Mutating a nanobody against a Microcoleus aspartyl protease

The target was an aspartyl protease from an unclassified Microcoleus, possibly a single domain of it: MIQGRFDEERNQVFFEISLVANDGELIFVDALLDTGFTGWLAMNSQDLDFNWPLVDDQYPMNTARGEGDFSIYIGTVQIDGQEFNVPVVVGDEIPEIIIGMEWLKTKRLVVDLVAGILSLG

The starting nanobody, numbered sequentially along its chain, was: QVQLVETGGGLVQAGGSLRLSCAASGSTSSINVIGWFRQAPGKEREFVATISWSGGSTYYADSVKGRFTISRDNGKNMVYLQMHSLKPEDTAIYYCAAATGLTSVTTLKNPYWGQGTQVTVSS

All structures and outcomes described here were predicted by computation, and none was measured.

Carrying serine 57 to glycine in CDR2 and leucine 102 to methionine in CDR3, the first variant was predicted to bind far worse than the starting design, which remained the incumbent. The binder's Ser57 had hydrogen-bonded to the target's Glu16 and rested against its Phe28, while Leu102 had packed against target residues Ile27, Val29, Asp47 and Ile97. The variant could not be placed reliably on the target, and neither mutation could be blamed separately.

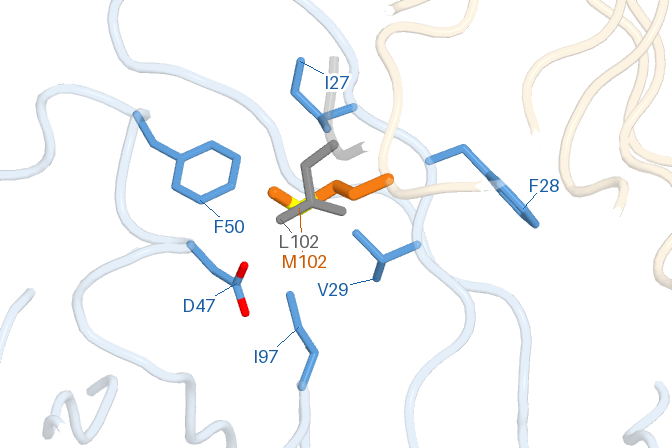
Leucine 102 to methionine, with the old side chain gray, the new one orange and target residues, including Ile27, Val29, Asp47 and Ile97, blue. Dashes in these pictures mark polar contacts in a single prediction; the description keeps to bonds found in a majority of the models.

The binder was next modified by threonine 58 to glutamine in CDR2, and its predicted affinity fell. Both side chains only grazed the target's Phe28, so the contacts did not explain the loss. Thr58 was retained.

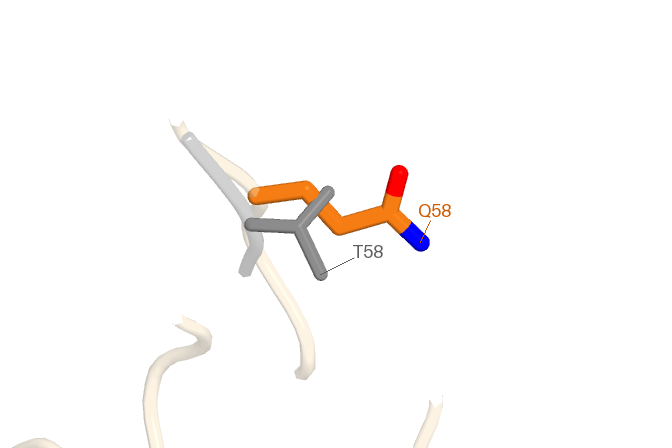
Threonine 58 to glutamine, with no target residue near enough to be drawn.

Predicted affinity after serine 54 to arginine and glycine 56 to tyrosine, both in CDR2, stood above that of the incumbent. Position 54 gave up a hydrogen bond to the target's Asp30 and brought a positive charge near the target's Arg5, hardly an obvious advantage. However, where Gly56 had only brushed the target's Glu16, Tyr56 made hydrogen bonds with it involving backbone atoms and packed against the target's Ile2. The pair was carried forward, although the credit could not be divided between them.

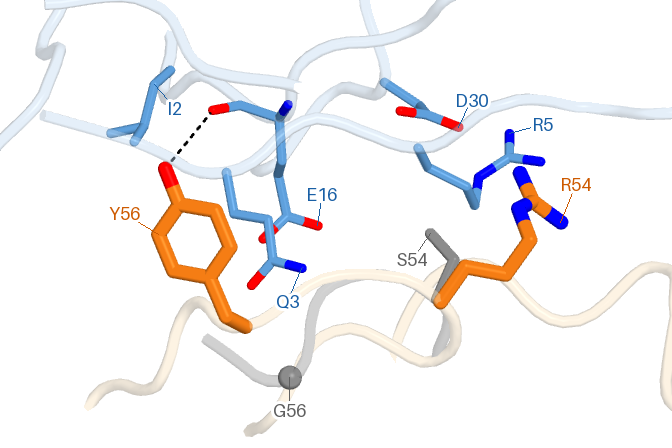
Serine 54 to arginine and glycine 56 to tyrosine, with target residues Ile2, Arg5, Glu16 and Asp30.

With tyrosine 56 to histidine, modelled affinity was neither appreciably raised nor lowered relative to the incumbent. Histidine kept a backbone hydrogen bond to the target's Glu16 but lost the other bond to that residue and the packing on the target's Ile2. Those two contacts apparently mattered little. Tyr56 stayed.

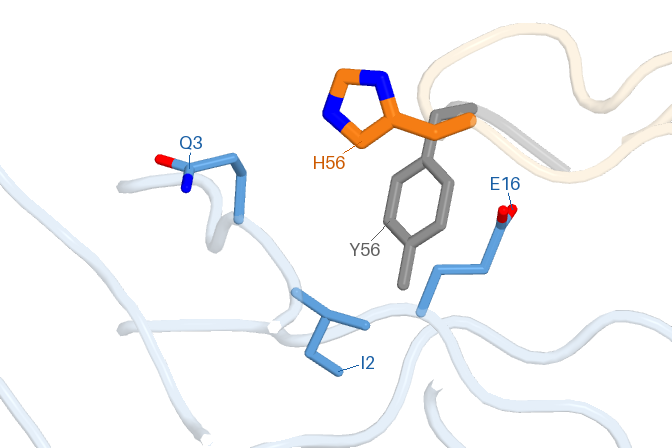
Tyrosine 56 to histidine, with target residues Ile2, Gln3 and Glu16.

The effect of tyrosine 56 to proline on predicted binding was about neutral. Proline has no backbone amide hydrogen to donate, and it simply packed against the target's Glu16 in place of tyrosine's contacts. Even the backbone hydrogen bond therefore seemed dispensable. The incumbent was unchanged.

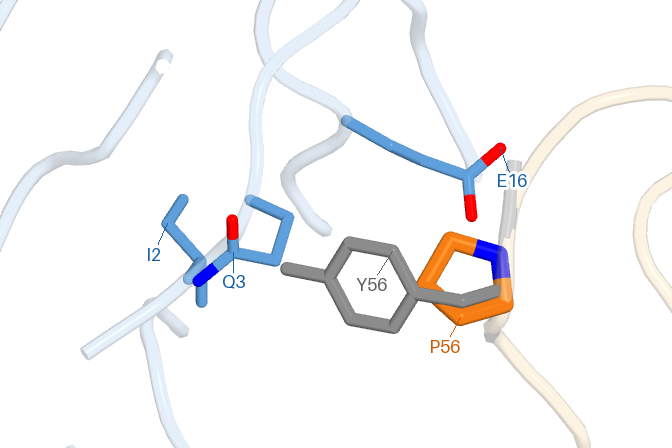
Tyrosine 56 to proline, with target residues Ile2, Gln3 and Glu16.

The computed affinity conferred by arginine 54 to lysine roughly equalled that of the incumbent. Either residue placed a positive charge close to the target's Arg5, which suggested that arginine's particular head group was not required. Arg54 was kept.

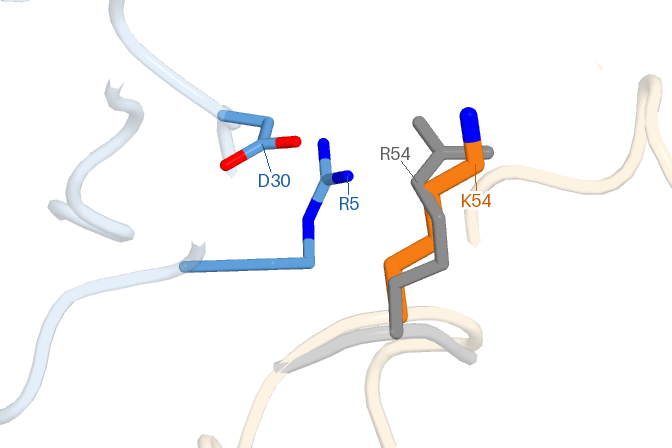
Arginine 54 to lysine, with target residues Arg5 and Asp30.

Carrying glycine 55 to leucine in CDR2, the binder was predicted to bind far worse than the incumbent. Gly55 had made only marginal contact with the target's Glu16, yet leucine left no trustworthy model of the complex. Glycine fits tight spaces and allows backbone angles that other residues resist, and either property may have been needed here. The mutation was discarded.

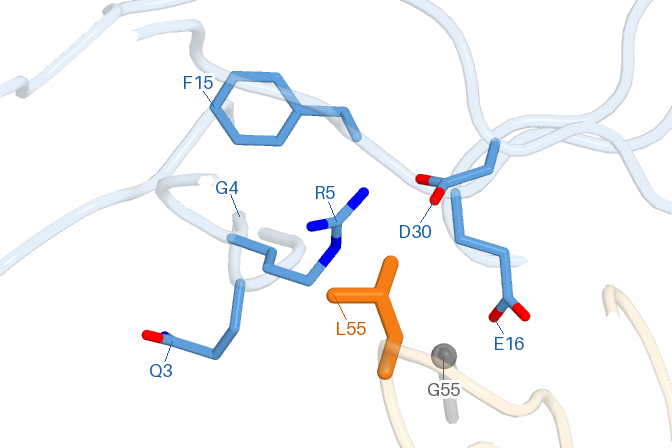
Glycine 55 to leucine, with target residues including Arg5, Phe15, Glu16 and Asp30.

Valine 33 to phenylalanine in CDR1 and serine 104 to arginine in CDR3 were introduced together, and predicted affinity fell sharply. The binder's Val33 had packed against the target's Phe28, and Ser104 had touched and hydrogen-bonded to the target's Glu25. Both replacements were much larger, so crowding was plausible, but no dependable binding arrangement emerged to show it. Neither was kept.

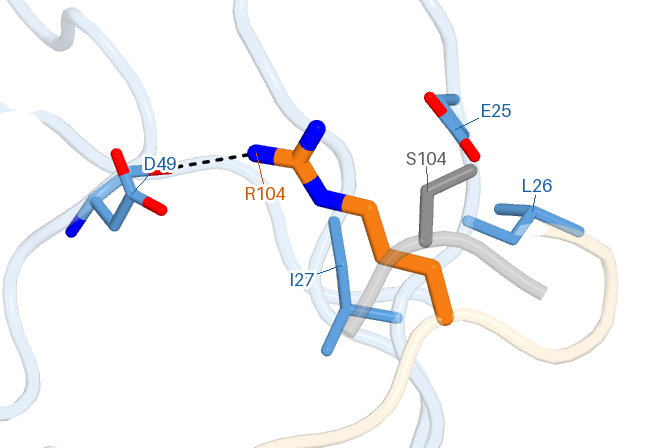
Serine 104 to arginine, with target residues Glu25, Leu26, Ile27 and Asp49.

Modelled affinity after valine 33 to glycine stood far below that of the incumbent. Without a side chain, this position lost its packing on the target's Phe28 and made no stable contact. New packing of the binder's Thr50 on Phe28, and of its Arg54 on the target's Arg5, did not compensate. Valine probably supplied important hydrophobic cover for the aromatic ring, and it was retained.

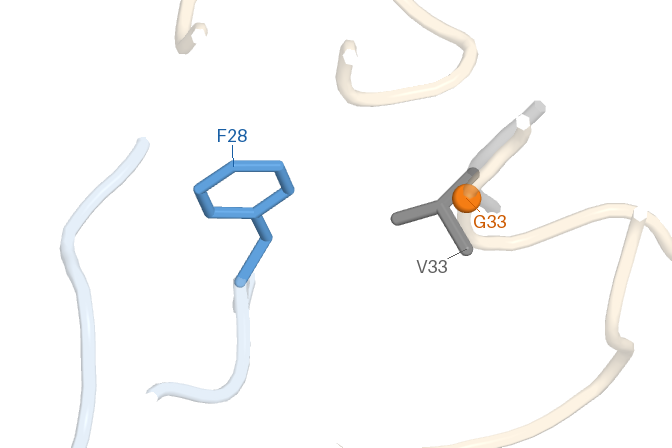
Valine 33 to glycine, with target residue Phe28.

With serine 104 to lysine, predicted affinity was raised relative to the incumbent. Serine's hydrogen bond to the target's Glu25 was lost, but lysine formed a salt bridge with the target's loop residue Asp23 and packed against its Glu25 and Ile27. A long hydrocarbon stem with a positive tip seemed well suited to lying over the strand and reaching an acid beyond it. This cast suspicion on Phe33 in the earlier double mutant, although Arg104 was never tested alone. The variant became the incumbent.

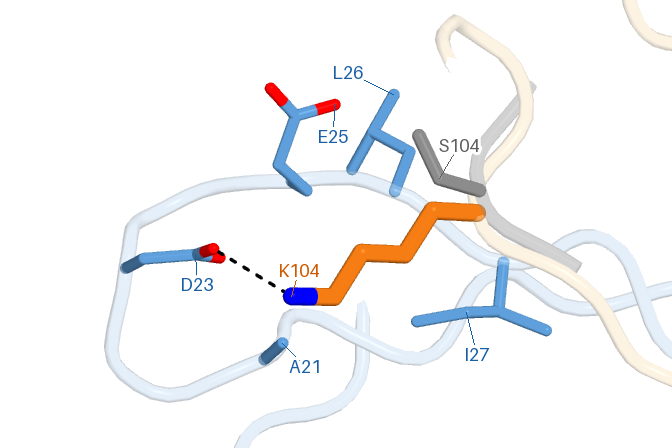
Serine 104 to lysine, with target residues including Asp23, Glu25 and Ile27.

The effect of threonine 50 to valine, in CDR2, on predicted binding was favorable. Threonine had scarcely reached the target's Phe28, whereas valine packed against it. The two are similar in shape, so replacing a hydroxyl with a methyl probably gave the ring a better nonpolar neighbor. Elsewhere, the binder's Tyr56 gained packing on the target's Arg5 and lost a hydrogen bond to the Glu16 backbone, while its Leu102 lost contact with the target's Val29 and Ile97. Val50 joined the incumbent.

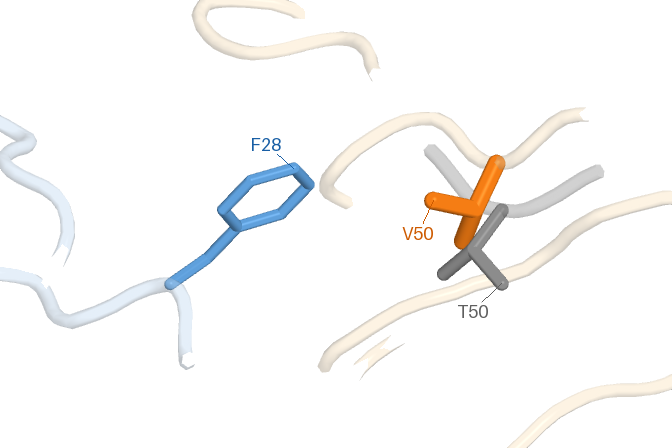
Threonine 50 to valine, with target residue Phe28.

The computed affinity conferred by threonine 106 to tyrosine, in CDR3, trailed that of the incumbent. Both residues packed against the target's Glu25, but threonine's side-chain hydrogen bond gave way to a backbone one. The binder's Thr107 gained hydrogen bonds to Glu25, and its Leu102 regained the target's Val29, without offsetting the change. A short hydroxyl-bearing side chain appeared to suit this acid better, and Thr106 stayed.

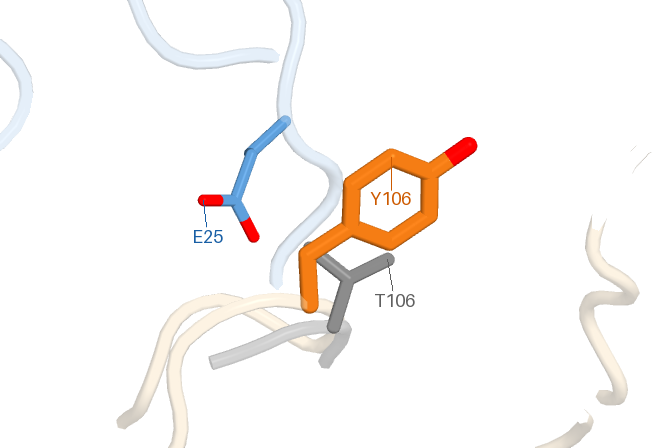
Threonine 106 to tyrosine, with target residue Glu25.

Carrying threonine 107 to asparagine in CDR3, the binder was predicted to bind much like the incumbent. Threonine had only skimmed the target's Glu25, and asparagine made no lasting contact, as might be expected at the edge of an interface. The binder's Tyr56 also lost its packing on the target's Arg5 at no evident cost. The mutation was not adopted.

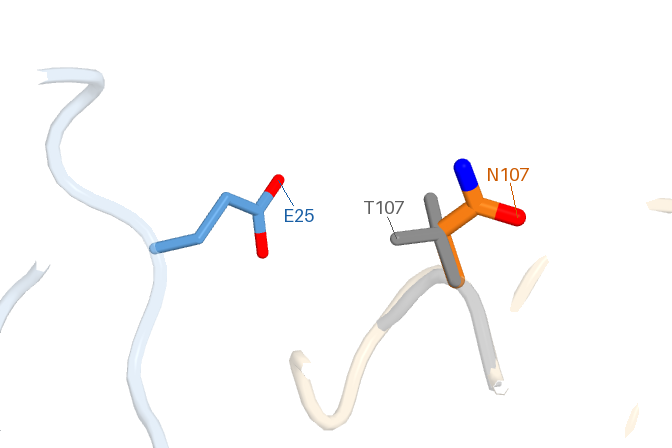
Threonine 107 to asparagine, with target residue Glu25.

The binder was then modified by asparagine 32 to tyrosine in CDR1 and arginine 54 to tryptophan, and its predicted affinity fell. Position 32 hardly contacted the target's Phe28 in either form. In the incumbent, Arg54 by now packed against the target's Arg5, despite their like charges, and formed a salt bridge with its Asp30. Tryptophan kept only the packing. The lost salt bridge was a plausible cause, though Tyr32 could not be excluded. The binder's Leu102 recovered contact with the target's Val29 and Ile97, but the pair was dropped.

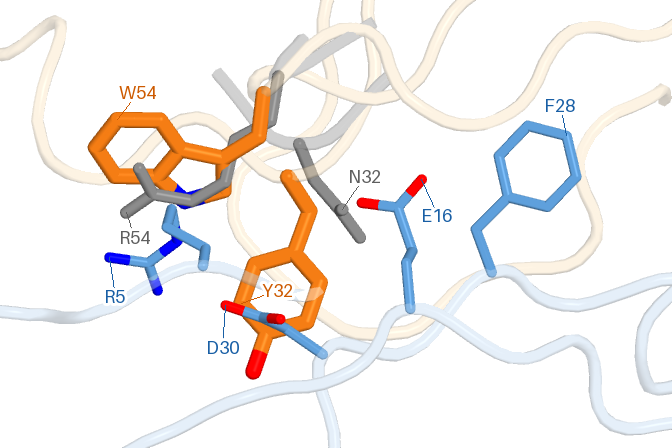
Arginine 54 to tryptophan and asparagine 32 to tyrosine, with target residues Arg5, Glu16, Phe28 and Asp30.

Predicted affinity after tyrosine 56 to valine stood about level with that of the incumbent. Tyrosine's packing on the target's Arg5 and Glu16 was exchanged for a backbone hydrogen bond to Glu16. The binder's Arg54 also lost its packing on Arg5, while its Leu102 regained the target's Val29 and Ile97. Position 56 again looked permissive, and Tyr56 remained.

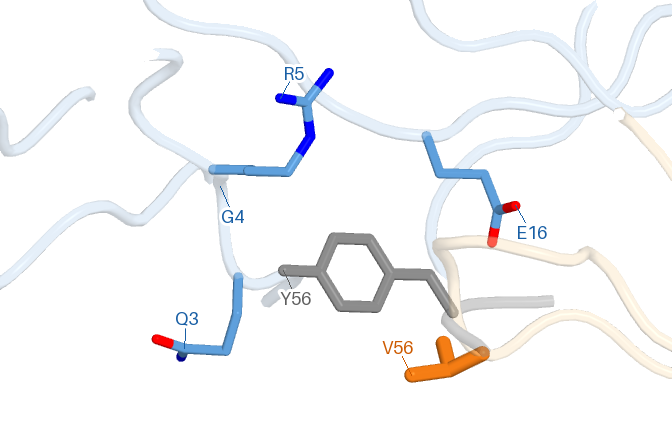
Tyrosine 56 to valine, with target residues Gln3, Gly4, Arg5 and Glu16.

With serine 57 to valine, modelled affinity was greatly lowered relative to the incumbent. Valine still packed against the target's Phe28, but both the side-chain and backbone hydrogen bonds to the target's Glu16 disappeared. Serine's small size and hydroxyl probably anchored the loop, a reading consistent with the earlier double mutant containing Gly57. Ser57 was retained.

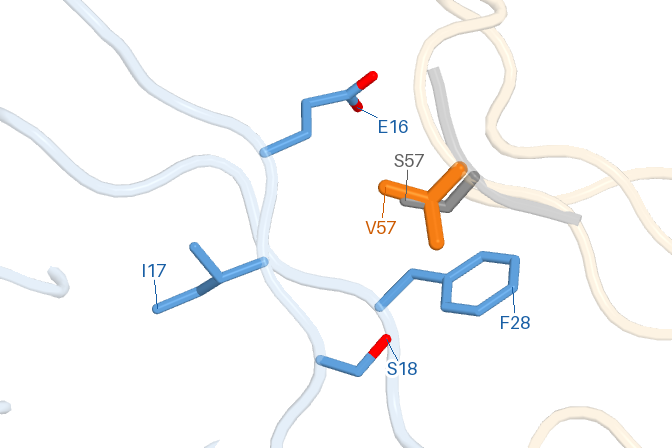
Serine 57 to valine, with target residues Glu16, Ile17, Ser18 and Phe28.

The best design overall combined threonine 50 to valine, serine 54 to arginine, glycine 56 to tyrosine and serine 104 to lysine. It had a confidently modelled interface and was predicted to bind far better than the start. Its sequence was: QVQLVETGGGLVQAGGSLRLSCAASGSTSSINVIGWFRQAPGKEREFVAVISWRGYSTYYADSVKGRFTISRDNGKNMVYLQMHSLKPEDTAIYYCAAATGLTKVTTLKNPYWGQGTQVTVSS

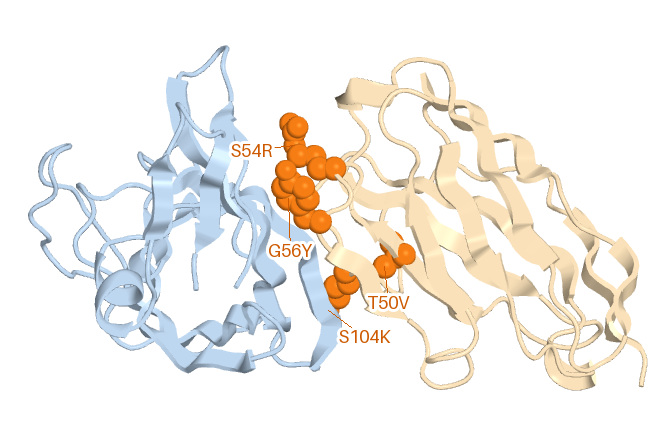
The whole final complex, with the target pale blue, the binder pale orange and the side chains that differ from the start as orange spheres.

Taken together, the predictions favored compact nonpolar side chains around the target's Phe28, supplied by the binder's Val33 and Val50, and small hydrogen-bonding ones at the target's acids, with Ser57 facing Glu16 and Thr106 facing Glu25. They favored lysine at binder position 104 to reach the target's Asp23 and, less certainly, a positive residue at 54 near its Asp30. The binder's Ser52, Tyr59, Leu102 and Val105 also held the interface, the last through a backbone hydrogen bond with the target's Leu26, but none was varied alone.

Binder position 56 accepted tyrosine, histidine, proline or valine, and 107 accepted threonine or asparagine. The predictions disfavored removing the side chain at 33, putting leucine in place of Gly55, replacing Ser57 with a nonpolar branch and, less severely, introducing glutamine at 58 or a bulky ring at 106.